Side-chain substitutions in a minibinder against a Cellulomonas methyltransferase

The starting design is a 75-residue helical minibinder set against helices and loops of the methylated-DNA--protein-cysteine methyltransferase from Cellulomonas. All structures and changes in binding are computed, not measured.

Target sequence: MTVRVLATRPDGPTVHTEVGSPMGAVTLIGVGEVLTGLLLPATRERNVTAAGAYGPRDDTALTAARTQLTEYLTGERSDFDLDVHLVGSAFQVRVWEGLLRIPYGQTWSYGELAADIGYDPRTSSRAVGAANGANRIAVVVPCHRVIGANGTLTGFAAGIERKRFLLDLERPPVPAESTLF

Starting binder: MTERDRREVEEILDVYLDSTDPEEKRWYRNAAVRVIARSLVREHGYDVDQETWQRLQREARAMFEELAREYARRR

In silico complex, binder last:
């Protein structure tokens, strides 16, 4: 099961729906079952570039994404089986596709992500970080899994508290006592 | 709550009750609450709006406290 990146926008109107979460109401945006946006609540009402293009509310759309996000938020799901369409520059899309290679429960540095997509970490980490922060499909495209080389939680549009929540969620539940150390 | 979910909560409770580090205890509590909330969401259905999410989370936290007390007496 995997996130499938569709090269072209599917036919039909853009719509949105909402899912409750421990982080607040999450907005899902897409066309039919193809996810094009996932927006965590902003703590300061930040105006995300795509925010005005939600389309009308349609709770019959994006049913797989709603179900799978709820399963993820309860810790029952570790990977997604969804179609997505990424809208951005060629560089942004390359970065976001690189994010999809970061396994659940793991983190990469911005430099490691730069290297994974074929760029020099020493010169490209800032640009990779900017593209990471521009991710339109939070959680499913796991921009929360990229952290600073010294472990700092920067570069996440929804704020450091939500990034920490997602990272804590992805840590294994307390293992059997034999695996604590 | 299923037998599997209950067993998972009790495994977490063992380490939770033995932990003396407040940060570790908070982490174990949150993990156990998440398992309980999973059970509540499954019973409710996954079309969960924000108000329902908040209610189920409060219920899960209350259930955690009760289970922790009961388990502490039993072990």

Binder I12, V15 and W27 rest on the target loop from R171 to V174. Along the binder's second helix, R34 lies against target T74 and L169, R38 against T74 and E76, and R42 forms a salt bridge with E76. In the following loop, Y46 covers target T67 and T70, D47 pairs with target R66, and V48 shares a backbone hydrogen bond with target G20. From the third helix, Q50 and W53 meet the target segment from G20 to A25.

Step 1. The binder with R to F at position 34, V to M at 41, D to S at 49 and Q to R at 50 is predicted to bind far less avidly than the starting design. No reliable placement emerges for it. V41 and D49 only graze the target, whereas R34 and Q50 sit firmly against it, making those two the likelier sources of the loss.

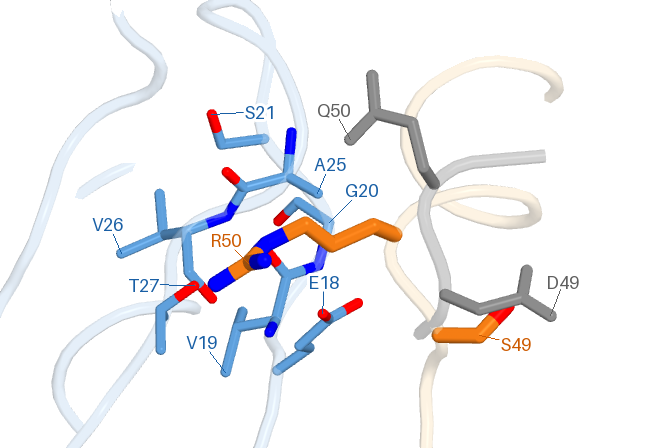
Q to R at 50 and D to S at 49 near target G20, S21 and A25, with old side chains gray, new ones orange and target residues blue. Dashes in these pictures mark polar contacts in a single prediction; the text goes by what most predictions agree on, which may be fewer bonds.

Step 2. This variant carries W to D at position 27, R to K at 34, R to Q at 38 and R to E at 42. The predicted verdict is a severely impaired binder, with no settled position on the target. It gives up the ring lying on target R171 to P173, and puts an acid where R42 pairs with target E76. Lost packing and charge repulsion may both contribute.

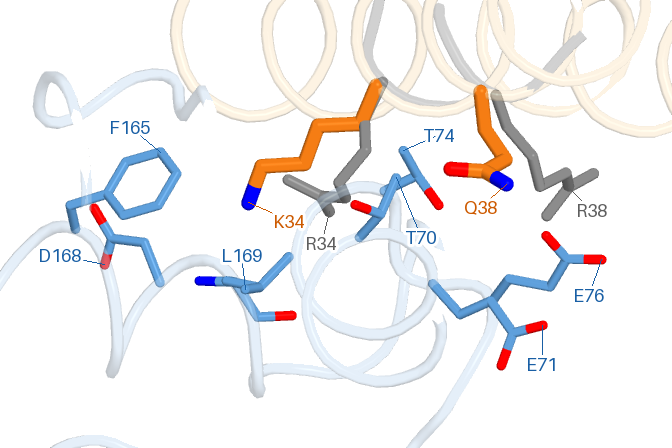
R to K at 34 and R to Q at 38, with target T74, E76 and L169.

Step 3. Y to S at position 46 with D to W at 47: a much worse binder by prediction. The new contacts cannot be assigned, but serine is too small to cover target T67 and T70 as tyrosine does, and tryptophan cannot keep the salt bridge to target R66.

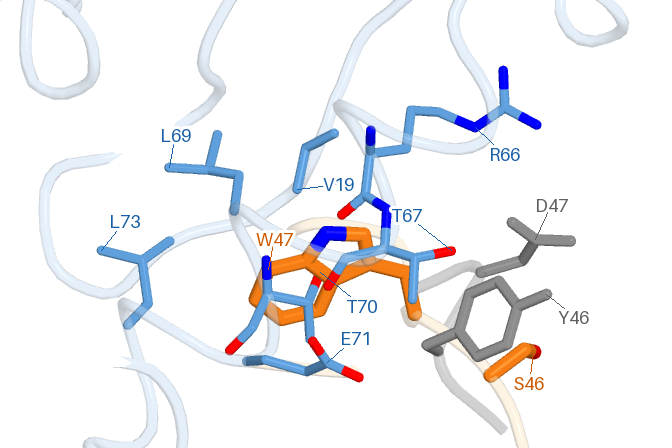
Y to S at 46 and D to W at 47, with target R66, T67 and T70.

Step 4. With Q to N at position 50 and W to Y at 53, the binder is expected to bind far less avidly than the starting design. Both third-helix side chains shrink, and the fit becomes uncertain. W53 spans target G20 to P22 as well as L73 and T74, a surface that tyrosine may suit poorly, although neither substitution is tested alone.

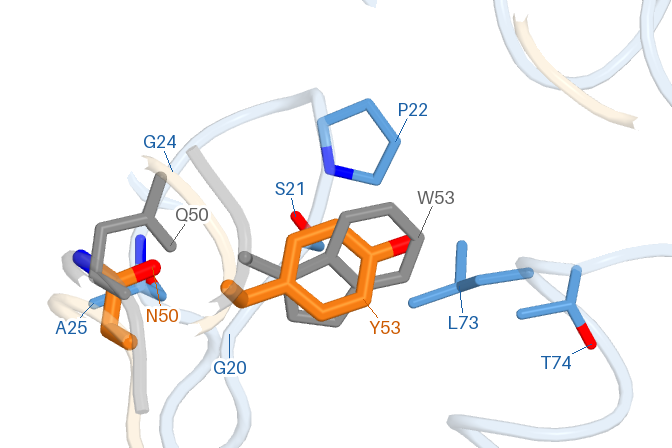
W to Y at 53 and Q to N at 50, with target G20, P22 and A25.

Step 5. For R to Q at position 34 alone, the computed verdict is a greatly impaired binder. Arginine extends from the second helix to target T74 and L169, while the glutamine variant has no well-defined complex. Glutamine is polar but shorter and neutral, suggesting that reach, charge or both matter here.

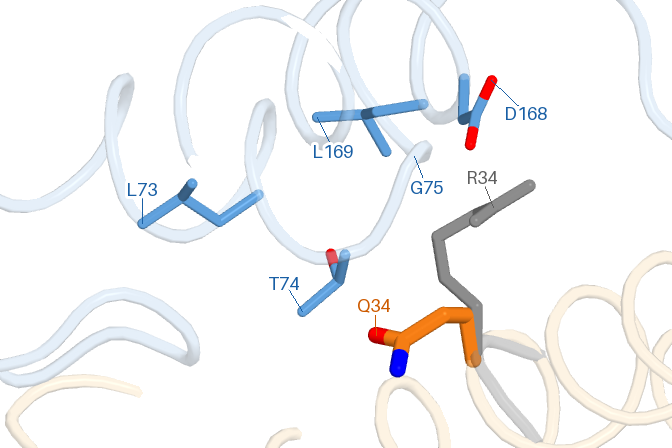
R to Q at 34, with target T74, D168 and L169.

Step 6. E to Q at position 8, R to P at 38, Y to R at 46 and Q to L at 57: a far worse binder in the calculation. Its placement is unresolved. E8 and Q57 only brush the target, so suspicion falls on removing the ring over target T67 and T70, and on proline, which cannot reach target E76 as R38 does and may distort the second helix.

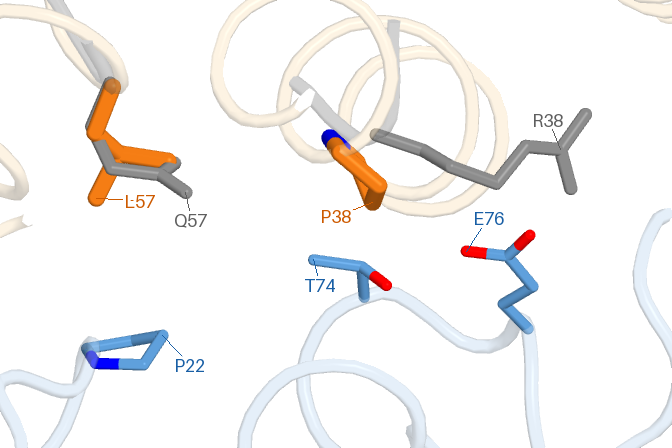
R to P at 38 and Q to L at 57, with target P22, T74 and E76.

Step 7. The binder with Q to M at position 50 is predicted to bind much less avidly than the starting design. Glutamine hydrogen-bonds to the backbone of target S21 and A25. Methionine has similar bulk but no hydrogen-bond donor, and the variant finds no dependable fit. This exposed backbone appears to need a polar partner.

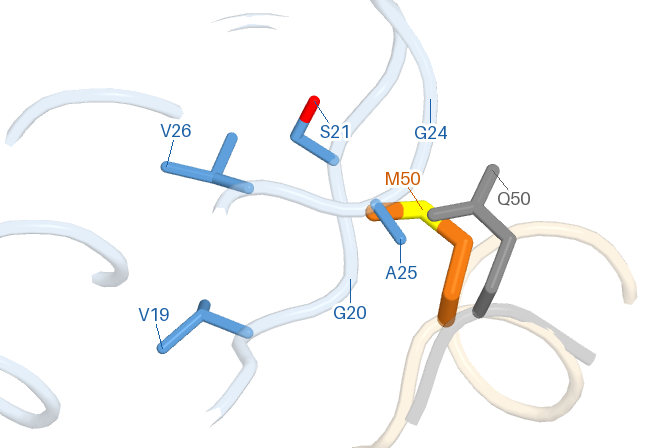
Q to M at 50, with target S21, G24 and A25.

Step 8. The variant with R to M at position 38 is modelled as a severely impaired binder. Arginine lies along target T74 and E76, while methionine's contacts remain undetermined. A long, flexible chain is retained, so losing positive charge beside the acidic E76 is a plausible cause.

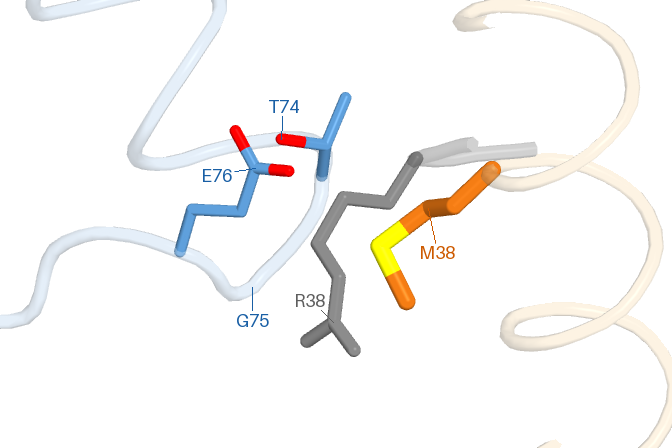
R to M at 38, with target T74, G75 and E76.

Step 9. Q to H at position 50 with W to Y at 53: a predicted drop to a far worse binder. No clear binding arrangement results. Histidine's rigid ring may not reproduce glutamine's hydrogen bonds to target S21 and A25. Y53 is shared with step 4, which makes it suspect without isolating it.

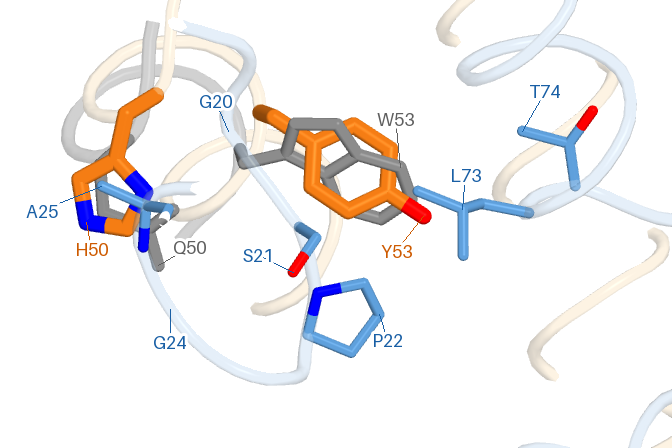
W to Y at 53 and Q to H at 50, with target S21, P22 and A25.

Step 10. This variant combines E to R at position 8, R to F at 34, Y to L at 46 and D to P at 47. The computed verdict is a heavily impaired binder of uncertain orientation. It loses the arginine on target T74 and L169, the ring on T67 and T70, and the salt bridge to R66, any of which could matter.

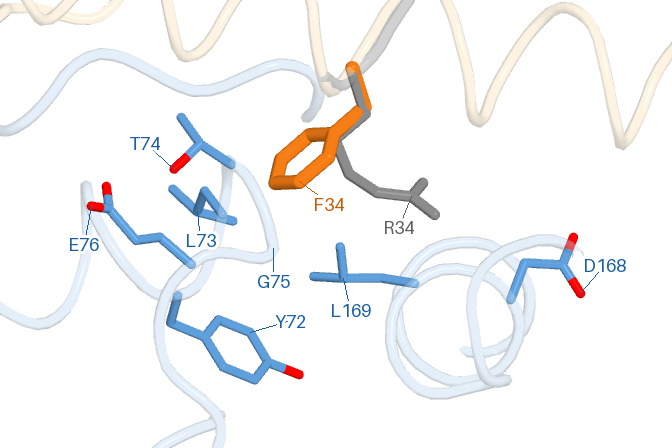
R to F at 34, with target T74, D168 and L169.

Step 11. The binder with R to N at position 34 is expected to bind far less avidly than the starting design. It cannot be placed reliably. Asparagine is shorter still than the glutamine of step 5, reinforcing the inference that a neutral amide cannot replace arginine across target T74 and L169.

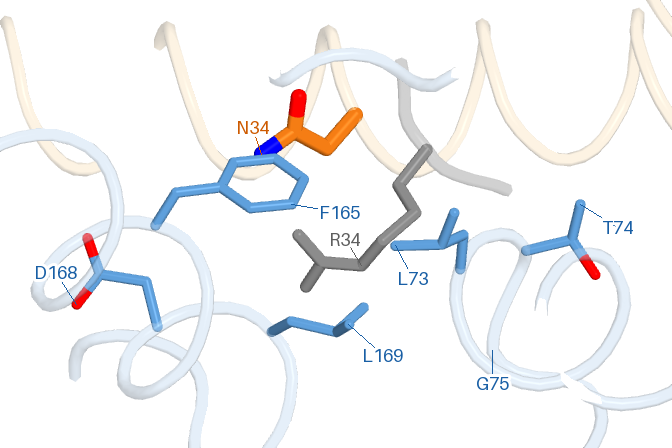
R to N at 34, with target T74, F165 and L169.

Step 12. R to L at position 38: a much worse binder, as modelled. Leucine suits helices, yet no trustworthy contacts replace those of arginine with target T74 and E76. Together with step 8, this suggests that hydrophobic packing alone is insufficient here.

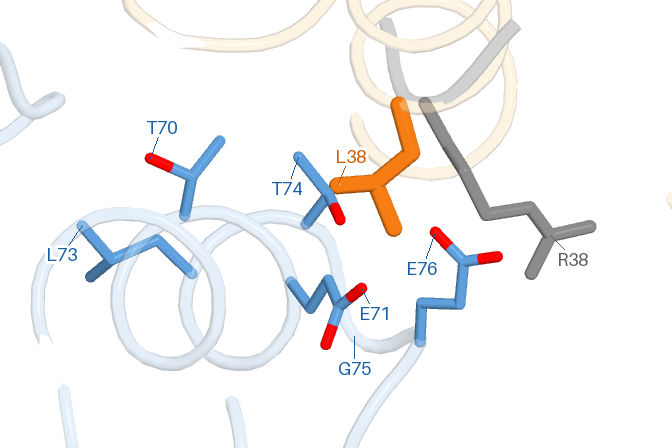
R to L at 38, with target T74 and E76.

Step 13. The binder with E to A at position 11, W to F at 27, Q to N at 50 and W to M at 53 is predicted to bind far more avidly than the starting design. All four are carried forward. A11 brushes target V174, and F27 keeps target R171 and P173 while exchanging P22's distant counterpart, P172, for D168. N50 retains the hydrogen bond to target A25 but not to S21. M53 stays on target G20 and S21, releasing P22, L73 and T74. Binder Q54 now hydrogen-bonds to the S21 backbone and binder Q57 meets P22, so smaller side chains may let the third helix settle differently. No single substitution earns the credit, and N50 also appears in the unfavorable step 4, so its companions evidently matter.

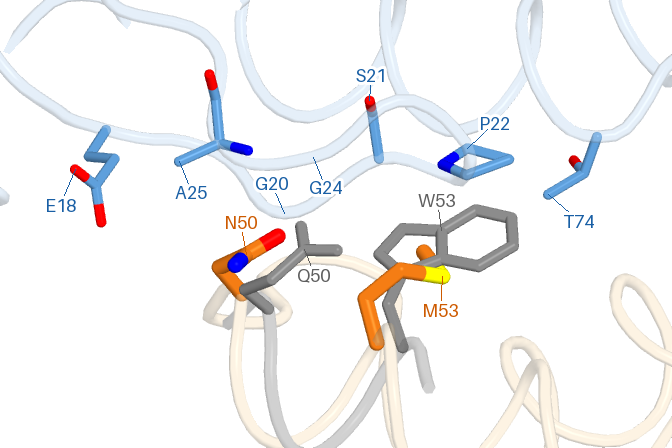
Q to N at 50 and W to M at 53, with target G20, S21 and A25.

Step 14. This variant has F to Y at position 27, R to L at 34, R to L at 38 and Y to V at 46. The predicted verdict, against the best design so far, is a severely impaired binder. Its interface is undefined. Step 12 already argues against L38, and valine cannot keep the hydrogen bond that Y46 now makes to target E76. The other substitutions may add to the loss.

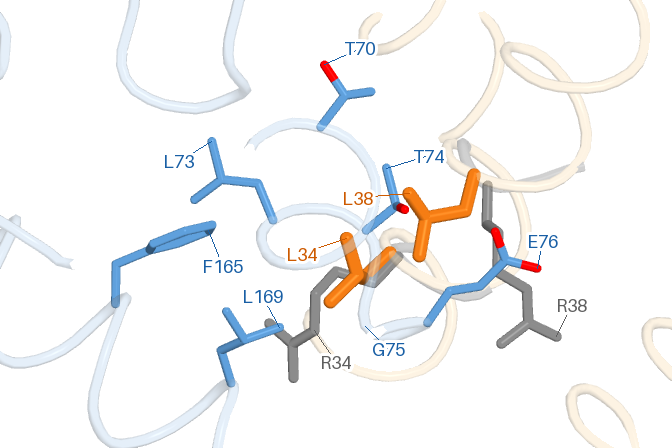
R to L at both 34 and 38, with target T74, E76 and L169.

Step 15. F to M at position 27 with Y to R at 46: computed to be a far worse binder than the best design so far. Flexible chains replace one ring on target D168, R171 and P173 and another on target T70, and no definite complex remains. Either site, or both, may need a flat aromatic surface.

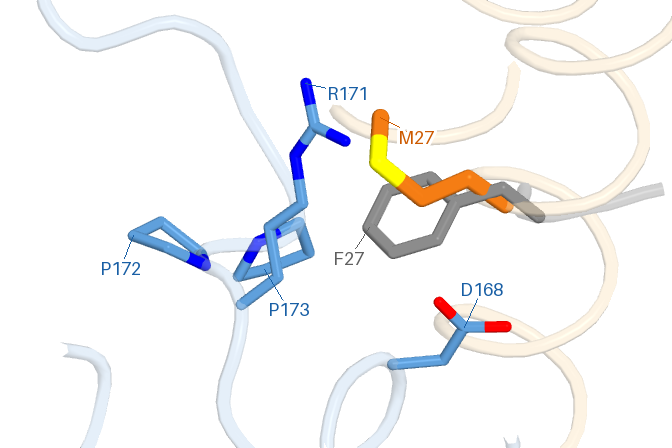
F to M at 27, with target D168, R171 and P173.

Step 16. The binder with F to M at position 27, R to M at 38, N to K at 50 and Q to K at 54 is expected to bind much less avidly than the best design so far. How it would sit is unclear. M38 is already unfavorable in step 8, and the lysines replace amides bonded to the backbone of target A25 and S21, so several losses may combine.

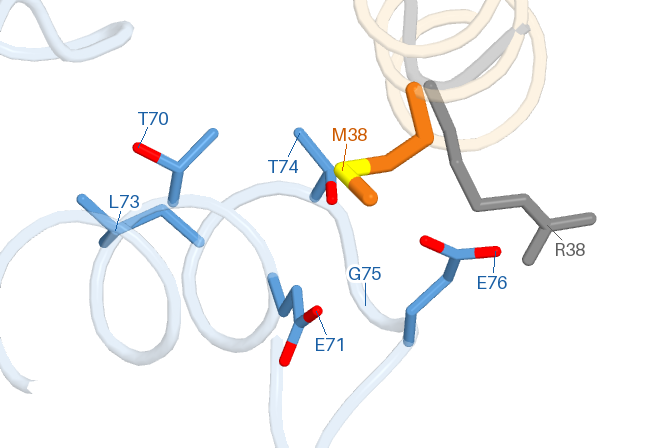
R to M at 38, with target E71, T74 and E76.

Step 17. For Y to F at position 46, the predicted verdict is an improved binder, and it becomes the best design so far. Removing the hydroxyl costs the hydrogen bond to target E76, but the ring now lies against target E71 and E76 as well as T70. Binder R38 also gains a hydrogen bond to the backbone of target G75. Broader packing by this loop residue seems to outweigh the lost bond.

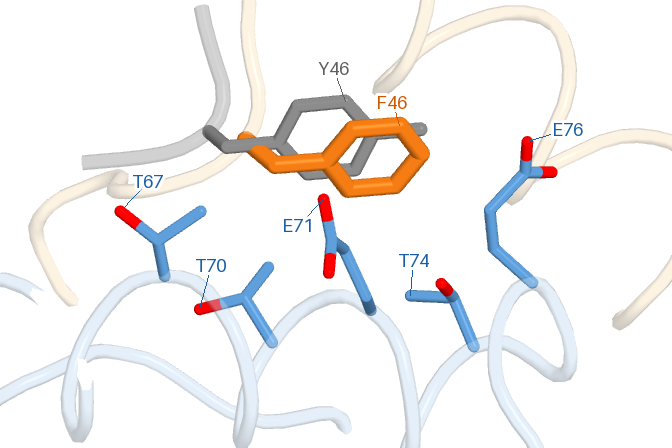
Y to F at 46, with target T70, E71 and E76.

Step 18. V to P at position 15 with A to L at 37: a better binder by prediction than the best design so far, and both are kept. P15 gives up valine's contact with target V174, while L37 reaches target T74 from the second helix, where alanine makes no steady contact. Binder Q57 gains a hydrogen bond to the backbone of target P22, and binder R38 loses its bond to G75. Added packing on T74 could explain the gain, but the two substitutions are not separated.

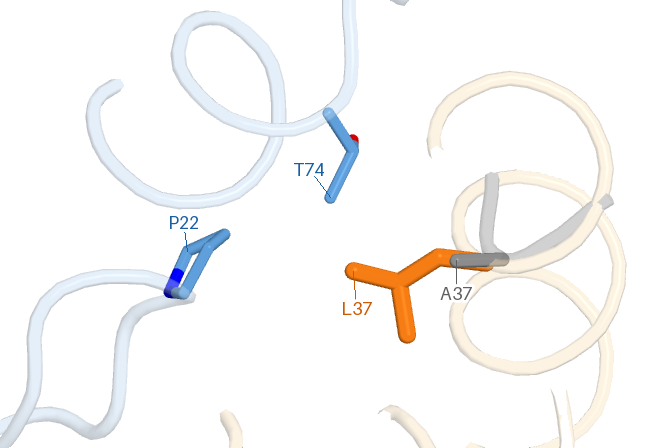
A to L at 37, with target P22 and T74.

The best design overall comes from step 18 and is predicted to bind far better than the start, with a well-defined modelled interface. It carries A11, P15, F27, L37, F46, N50 and M53.

Final binder: MTERDRREVEAILDPYLDSTDPEEKRFYRNAAVRVILRSLVREHGFDVDNETMQRLQREARAMFEELAREYARRR

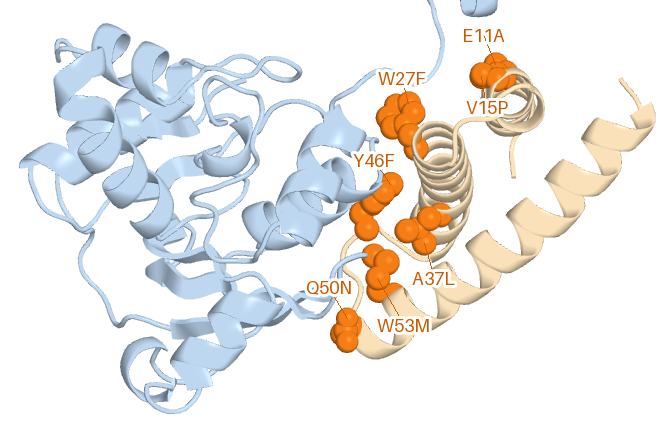
The final complex, with the target pale blue, the binder pale orange and side chains that differ from the start as orange spheres.

Against this target, the predictions favor arginine at binder positions 34 and 38, facing target T74, L169 and E76, and phenylalanine over tyrosine at 46. Single substitutions support these choices. Every improved design also keeps binder R42 and D47 paired with target E76 and R66, and the backbone bond from binder V48 to target G20. The target backbone from G20 to A25 appears to suit amides at binder positions 50, 54 and 57. Phenylalanine at 27, leucine at 37 and methionine at 53 are favored as parts of combinations. The predictions argue against neutral amides at 34, hydrophobic replacements at 38 and methionine at 50, and, less directly, against tyrosine at 53 or non-aromatic side chains at 27 and 46.